Binding a bacterial FMN reductase-like protein with a helical minibinder

A protein surface that mixes exposed backbone, nonpolar side chains and charges makes competing demands on a partner, which must cover the nonpolar patches while replacing the hydrogen bonds that polar groups had made with water. The site considered here, on a bacterial NADPH-dependent FMN reductase-like domain-containing protein, posed this problem across a strand and its neighboring helices and loops.

The target sequence was: MRVLGIVCSPRKGGNTEILVNEVLKASEEMGAETSLITVAGKVINPCDACGACIKTGACRIDDDMTPVYGAISEADGIVLGSPVYFWSMSAQAKAIVDRTYVVHHGHQLRGKVGGAVVVARRAGCTNTIQSFFNFFNHHRMVIAGGVIAFGNDKGEVRKDEEGMRETKGLGRAIVTRIGKTCSIRERS

The starting binder, 93 residues long, was: QDFDFDEYDLRERFFQRFQRALAQSYDLDFVQQNERRINRVLNRIIRYGQDPELRELIREYLDDPDKIDFRDFLEEAERILRDEGLDDDDDDQ

Predicted starting complex, target first:
């Protein structure tokens, strides 16, 4: 089992990264192999709506999204982490979401397990979690859940005891859902 | 036709209804003050949406938008989860 974490924060080492690492740590304790991608300092351009991928099955934009496609392909579970900006995911998260249009045509995400963690200073988490759930559902992924947490300064999310506990629970749930999905396919 | 909450179309309808409820003006303060509670219920519905009582509640919520408002939906979902022991992540504590 392989679980991929993607930290969709513009800042390195912040609250979002702490949460995603806690998801992956809990998944490792359940026996999963894990990998982490951080988008801070990377160049991931938004989809430019060219439509070329419909025919070729590949995005023509050559940037730091290329290794992300490889990691997504190899993953059985994926957790996306984002700060809440204006009641929504970060621009960095949205660029990744939109750039998955290329893998929608071939149903590459179908049946993979998805989870989300979001961090707000004060509010907007529910709307942001729902946007991730709509994204997972549109790709026909299995949804393990979503966690909201609160923190402003770097590391403050650790003081959110309920958020941290639920983050660990999400890491376990991702692995559990991967196991159930495999069992269902083998019986059909 | 069996009601299957894991189907794409049904979950899409539920998420759309849920999102509209969150956007209603009289619910804004309620949502902001209850984000963890709402999120917890949402996650349990995703995990246990095939449970017979939850599934029937979701069906009723989707079938008639005027009979079950968002707060009533949350309260009834919480009651079902509590009564069936599905409101704890550490099952069988």
């Amino acid at each position: 089992m392989r679980v991929l974490g993607i930290v969709c924060s513009p800042r390195k080492g912040g609250n979002t990264e702490i949460l995603v690492n806690e998801v992956l740590k809990a998944s490792e304790e359940m026996g999963a192999e894990t990998s982490l991608i951080t988008v801070a300092g990377k160049v991931i351009n938004p989809c430019d709506a060219c439509g070329a991928c419909i025919k070729t099955g590949a995005c023509r934009i050559d940037d730091d999204m290329t290794p992300v496609y490889g990691a997504i392909s190899e993953a059985d579970g994926i957790v996306l982490g984002s700060p809440v900006y204006f009641w929504s995911m970060s621009a960095q998260a949205k660029a990744i979401v939109d750039r998955t249009y290329v893998v929608h045509h071939g149903h590459q995400l179908r049946g993979k397990v998805g989870g989300a963690v979001v961090v707000a200073r004060r509010a907007g988490c529910t709307n942001t979690i729902q946007s991730f759930f709509n994204f997972f559902n549109h790709h026909r992924m299995v949804i393990a859940g979503g966690v909201i947490a609160f923190g402003n300064d770097k590391g403050e999310v650790r003081k959110d005891e309920e958020g941290m506990r639920e983050t660990k629970g999400l890491g376990r749930a991702i692995v559990t859902r991967i196991g159930k999905t495999c069992s269902i396919r083998e019986r059909s | 036709q069996d009601f299957d909450f894991d189907e794409y179309d049904l979950r899409e309808r539920f998420f759309q209804r849920f999102q509209r409820a969150l956007a209603q003006s009289y619910d804004l303060d309620f949502v902001q003050q209850n984000e963890r509670r709402i999120n917890r219920v949402l996650n349990r519905i995703i995990r246990y949406g095939q449970d017979p009582e939850l599934r029937e509640l979701i069906r009723e919520y989707l079938d008639d938008p005027d009979k079950i408002d968002f707060r009533d939906f949350l309260e009834e979902a919480e009651r079902i989860l509590r009564d069936e022991g599905l409101d704890d992540d550490d099952d069988d504590q």

All structures were modeled, and the effects on binding are estimates that have not been tested by experiment. Each mutant was made from the best design so far, called the parent, and compared with it.

At the start, the binder's first helix laid F15 against target F133, N134, N137 and I143. On its second helix, E35 hydrogen-bonded to target G124, C125 and T126, while N39 and N43 bonded to the backbone of target G146. Binder R36 and R40 formed salt bridges with an acidic patch made of target D160, E162 and E166.

The pair N39S and R47L was predicted to weaken binding, and the parent was retained. Serine still touched target I148 but lacked the asparagine's hydrogen bond to G146, probably because it was too short to reach the strand. Binder R47 had made no steady contact, and leucine only grazed target A144 and R177. The missing bond was the likelier cause, although packing also shifted around binder F15, F18 and L42.

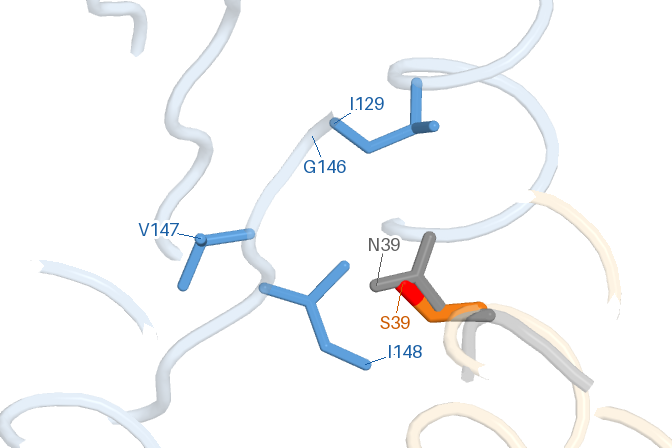
Binder N39S is shown beside target I129, G146, V147 and I148, with the old side chain gray, the new one orange and target residues blue. In every panel, a dashed line is a polar contact in that particular model; the discussion ignores those that don't recur across predictions.

Combining R36L with R47D was predicted to weaken binding greatly. The mutant could not be placed reliably on the target, so its contacts were unknown. In the parent, R36 had lain against target F150 and E162 and paired with D160. Leucine could not supply that charge, and the new aspartate may have made the helix still less suited to the acidic patch.

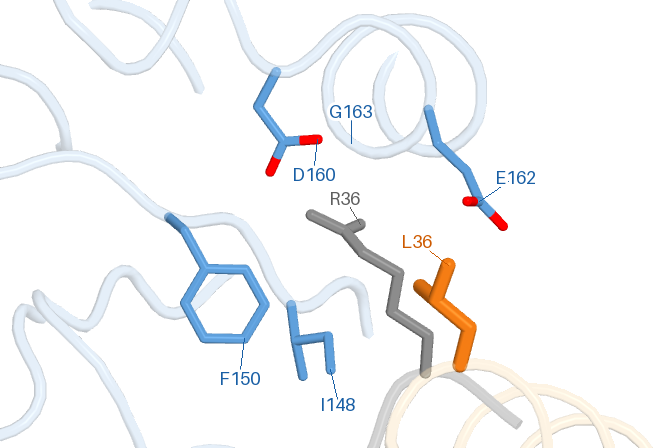
Binder R36L is shown with target I148, F150, D160, E162 and G163, the mutant laid onto the parent's pose.

Together, Q24L, Y26E and D91F were predicted to strengthen binding, and this mutant became the parent. Binder positions 24 and 26 made no steady target contact before or after. In the acidic tail, D91 had also been unengaged, whereas phenylalanine settled against target G145 and V147 on the strand and E166, G169, L170 and A173 on a helix. Glycine and alanine leave room for a ring to lie close to the backbone. This packing may have contributed, but it was not separated from the other two substitutions.

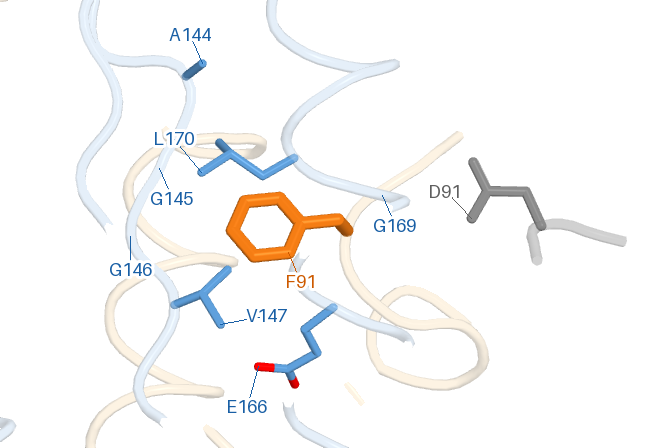
Binder D91F is shown with target A144 to V147, E166, G169 and L170, the old binder laid onto the new pose.

The mutant carrying L28K and Y61L was predicted to bind more strongly and replaced the parent. Binder L28, on the second helix, had rested on target W87, whereas lysine found no steady partner. Position 61, on the third helix, had none in either form. Several other contacts disappeared, including that of binder Q32 with W87, so the interface did not explain the gain.

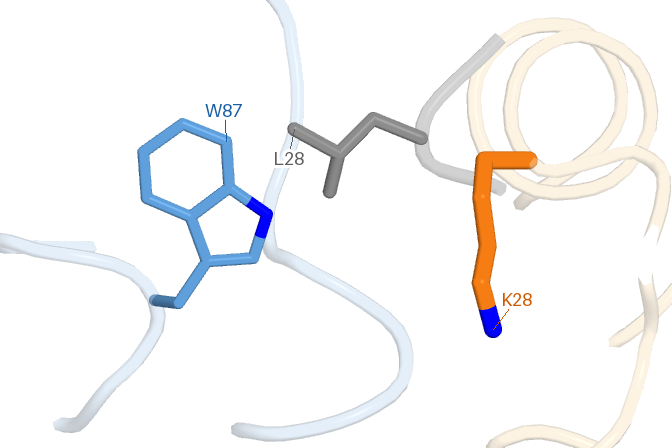
Binder L28K is shown with target W87.

With N39L and L42R, predicted binding weakened sharply, and neither was kept. Leucine 39 touched a broader area than asparagine had, including target I129, F133 and V147, but could not hydrogen-bond to G146. Arginine 42 stayed against target F133 and exchanged packing on Q130 for a hydrogen bond. Either covering a backbone polar group without a partner or bringing a charge into a largely nonpolar contact could have been costly.

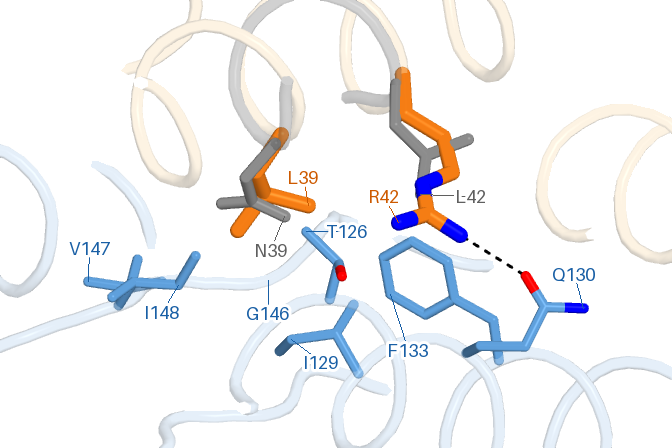
Binder N39L and L42R are shown with target T126, I129, Q130, F133 and G146 to I148.

F15Y with E35D was predicted to weaken binding markedly. Tyrosine kept the ring's contacts with target F133, N137 and I143 but lost N134. Aspartate, one methylene shorter than glutamate, still bonded to target G124 and T126 but lost the backbone bond to C125 and much of the surrounding packing. The added hydroxyl may have fitted poorly, or the shorter acid may have strained the helix's placement in reaching its partners.

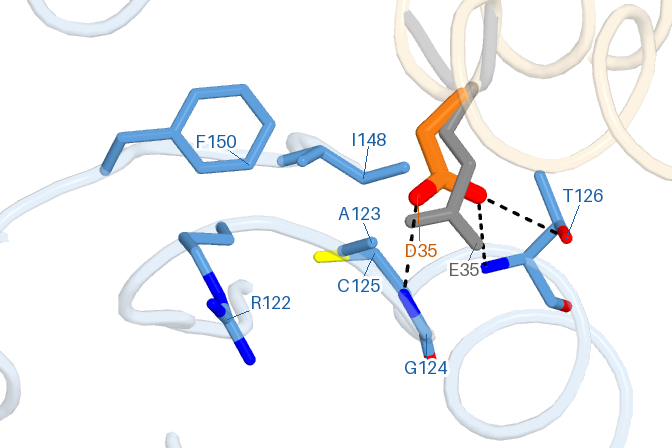
Binder E35D is shown with target R122 to T126, I148 and F150.

When F15Y was paired with D90N, the predicted effect was weaker binding. Tyrosine touched the same target residues as phenylalanine had, while neutral asparagine lost the salt bridge between binder D90 and target R165. That was the visible loss, but a hydroxyl can be expensive to remove from water even when contacts look unchanged, so the tyrosine remained suspect.

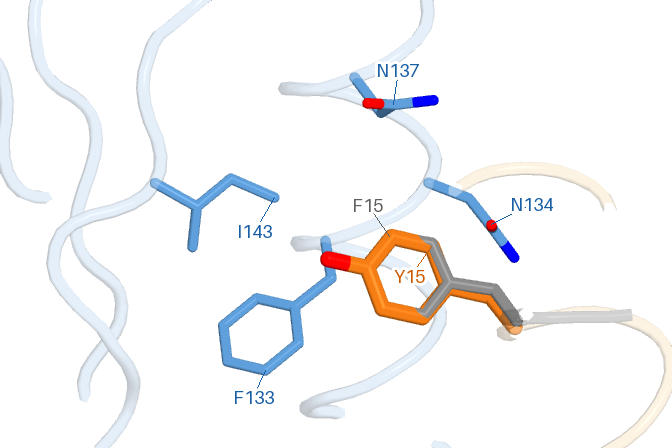
Binder F15Y is shown with target F133, N134, N137 and I143.

The substitutions R36F and D90E were predicted to weaken binding severely, and no dependable bound arrangement emerged. In this parent, R36 had formed salt bridges with target D160 and E162, bonded to the backbone of I148 and lain against F150. A phenyl ring could imitate only the packing. Since D90E preserved its charge, and the leucine mutant at 36 had fared similarly, loss of the arginine was the more plausible cause.

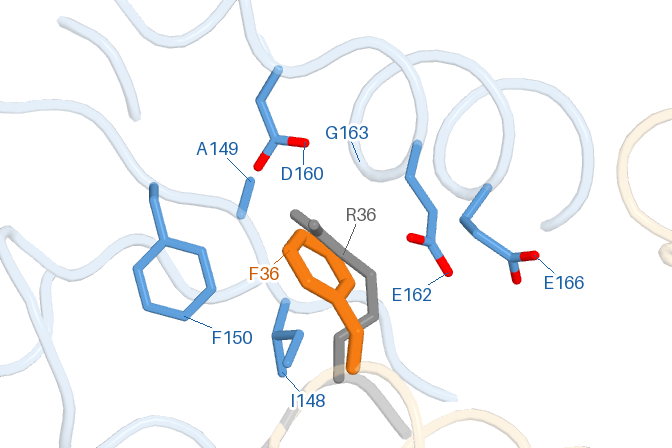
Binder R36F is shown with target I148 to F150, D160, E162, G163 and E166.

Introducing L22F and F91R left predicted binding about the same, and the parent stood. Phenylalanine 22 rested on target T126, which leucine had only brushed, while arginine 91 gave up all the ring's contacts between strand and helix. Either a gain at one position offset a loss at the other, or the tail's packing mattered less than its extent suggested.

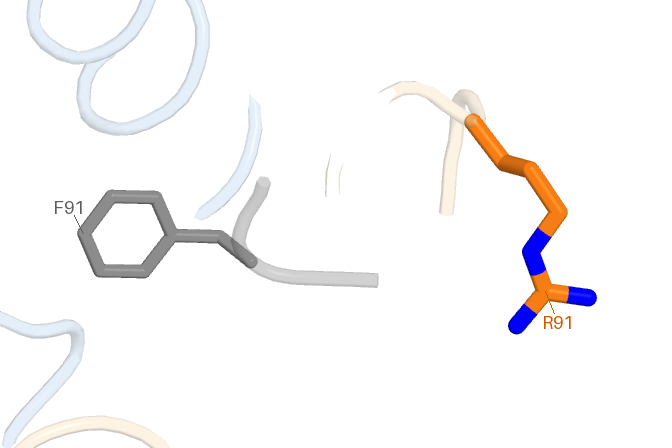
Binder F91R is shown with the old binder laid onto the new pose and no target residue near enough to draw.

F18L and N39D were together predicted to weaken binding. Leucine preserved the contact of binder position 18 with target Q130. Aspartate 39 remained against target I148, but lost the bond to G146 and brought a negative charge near E166. Although similar to asparagine in shape, aspartate has no side-chain hydrogen-bond donor, which probably suited the strand poorly. A cost from the smaller residue at 18 could not be excluded.

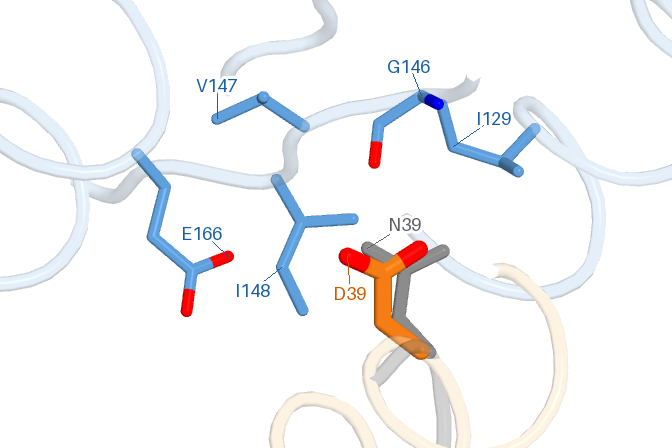
Binder N39D is shown with target I129, G146, V147, I148 and E166.

Enlarging two rings on the first helix, by Y8W and F15W, was predicted to weaken binding substantially. Tryptophan 8 still touched target R140 but lost the hydrogen bonds that Y8 had made with N137 and the R140 backbone. Tryptophan 15 kept target N137 and I143 but no longer met F133 or N134. The larger rings thus engaged less of the target, suggesting that shape mattered here more than nonpolar area.

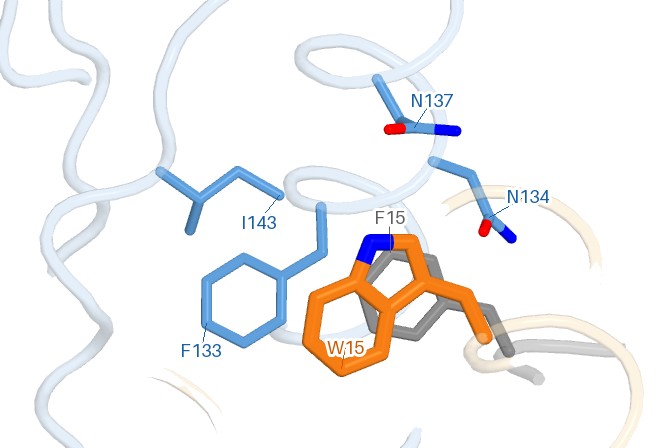
Binder F15W is shown with target F133, N134, N137 and I143.

For N43H with F91Y, the prediction was much weaker binding. Histidine bonded to the backbone of target A144 in place of G146 and lay against G145. Tyrosine 91 retained most of the phenylalanine's packing, lost target V147 and made its own bond to G146. The new hydrogen bonds apparently did not compensate for disturbing the original arrangement, though either substitution could have been responsible.

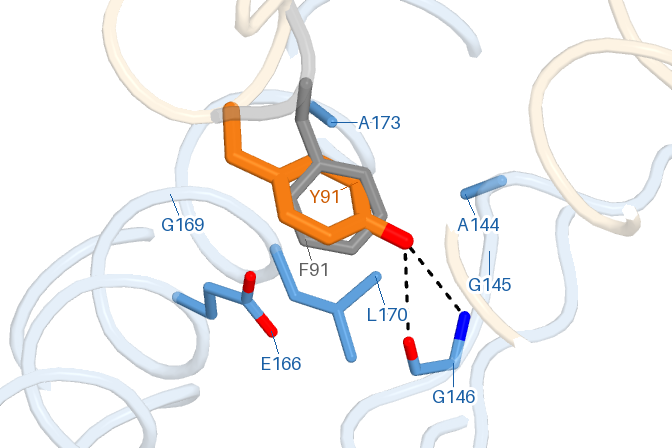
Binder F91Y is shown with target A144 to G146, E166, G169, L170 and A173.

E35H combined with F91D was predicted to weaken binding. Histidine touched only target A123, losing the glutamate's hydrogen bonds at the start of the helix containing C125 and T126, where exposed backbone NH groups would suit a carboxylate. Aspartate 91 made no steady contact. A poorly fitting imidazole, the loss of the tail's packing, or both may have been to blame.

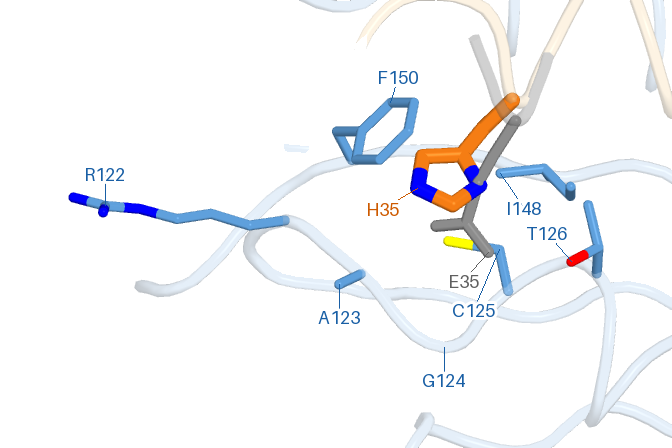
Binder E35H is shown with target R122 to T126, I148 and F150.

The E35S and D90Q mutant was predicted to bind about as well as the parent and was not carried forward. Serine only skimmed target T126, I148 and F150, and glutamine lost the salt bridge to R165. Both acids therefore seemed dispensable, perhaps because their bonds barely repaid the cost of leaving water. In that light, the earlier losses with E35D and E35H probably reflected misfit or their companion substitutions, and the loss with D90N pointed more toward F15Y.

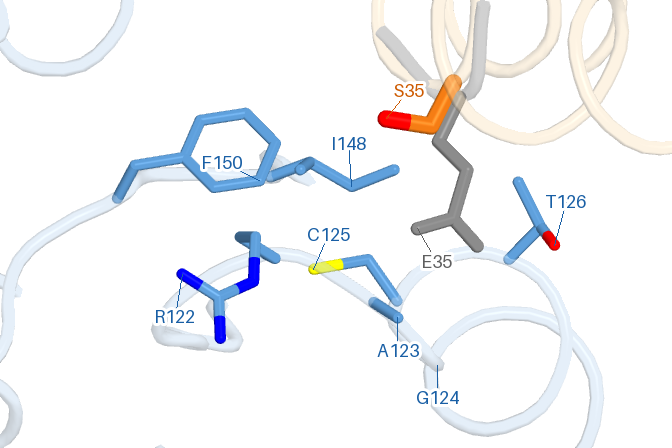
Binder E35S is shown with target R122 to T126, I148 and F150.

With E12H and F91W, predicted binding was essentially unchanged, and the parent remained. Binder position 12 stayed at the fringe of the interface near target N137. Tryptophan covered the same target residues as F91 and added a hydrogen bond to E166, while binder D89 came near that same acid. The patch appeared to accommodate a larger ring without clear benefit.

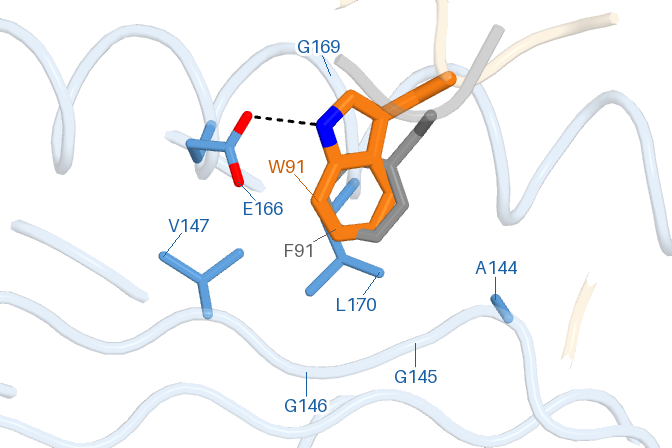
Binder F91W is shown with target A144 to V147, E166, G169 and L170.

The combination of R11L, R47L and D69P had little predicted effect on binding and was not adopted. Leucine 11 lay against target N137 as arginine had, position 47 traded a glancing contact with target A173 for one with R177, and loop position 69 made no steady contact. Neither arginine seemed essential, which supported reading the earlier loss with N39S and R47L as an effect of the serine.

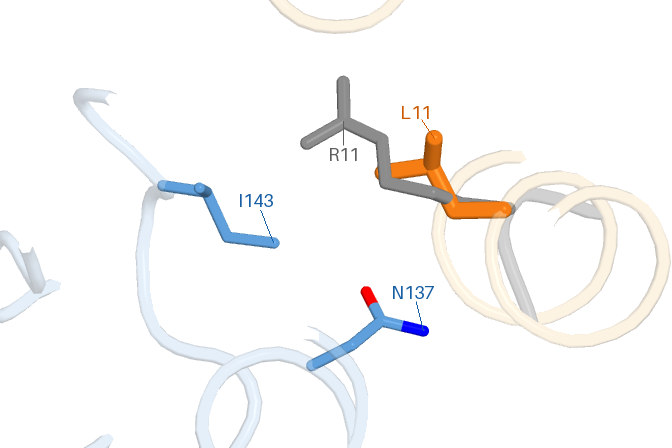
Binder R11L is shown with target N137 and I143.

Pairing R11L with L57V was predicted to strengthen binding, and this mutant became the parent. Leucine 11 only lightly touched target N137 and I143, and position 57, on the third helix, had no steady contact before or after. Elsewhere, binder Q50 gained packing and a hydrogen bond to the backbone at target I143, binder F18 reached target T126, and binder L42 left target Q130. A small adjustment of the helices might explain the gain. R11L could not be credited alone, having also appeared in a neutral mutant.

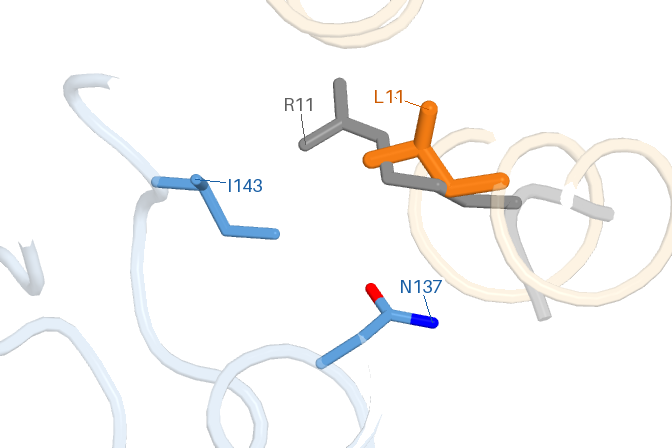
Binder R11L is shown beside target N137 and I143.

This mutant was the best design overall and was predicted to bind far more strongly than the starting binder. It carried R11L, Q24L, Y26E, L28K, L57V, Y61L and D91F.

Its sequence was: QDFDFDEYDLLERFFQRFQRALALSEDKDFVQQNERRINRVLNRIIRYGQDPELREVIRELLDDPDKIDFRDFLEEAERILRDEGLDDDDFDQ

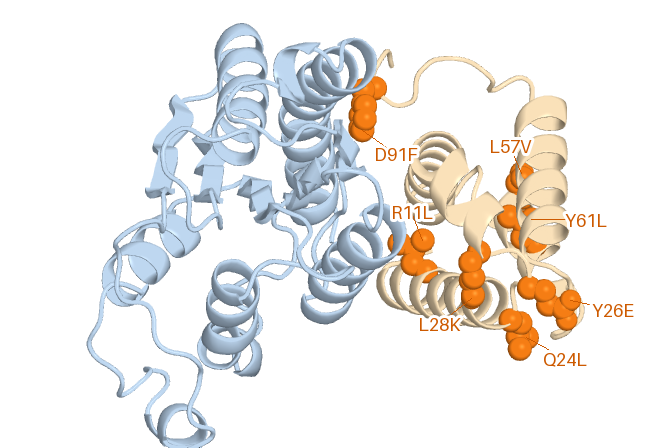
The final complex is shown with the target pale blue, the binder pale orange and side chains that differ from the start as orange spheres.

Because substitutions always came in groups, the preferences of single positions remained inferences. The predictions favored arginine at binder position 36, facing target D160 and E162, and asparagines at 39 and 43, bonding to the backbone of target G146. They also favored phenylalanine at 15 and leucine at 42 against target F133, and tyrosine at 8 beside target N137 and R140. Phenylalanine or tryptophan at 91 suited the patch around target G145 and G169, although neither that packing nor the hydrogen bonds of binder E35 appeared indispensable. Every gain also included substitutions outside the interface.

The predictions disfavored mutants with a nonpolar residue at 36, a shorter, nonpolar or acidic residue at 39, a larger or hydroxylated ring at 15, arginine at 42, histidine at 43, or aspartate or histidine at 35. On the whole, they favored a binder that met the target's strand with amides, its acidic patch with positive charge and its nonpolar surface with side chains of closely matched size.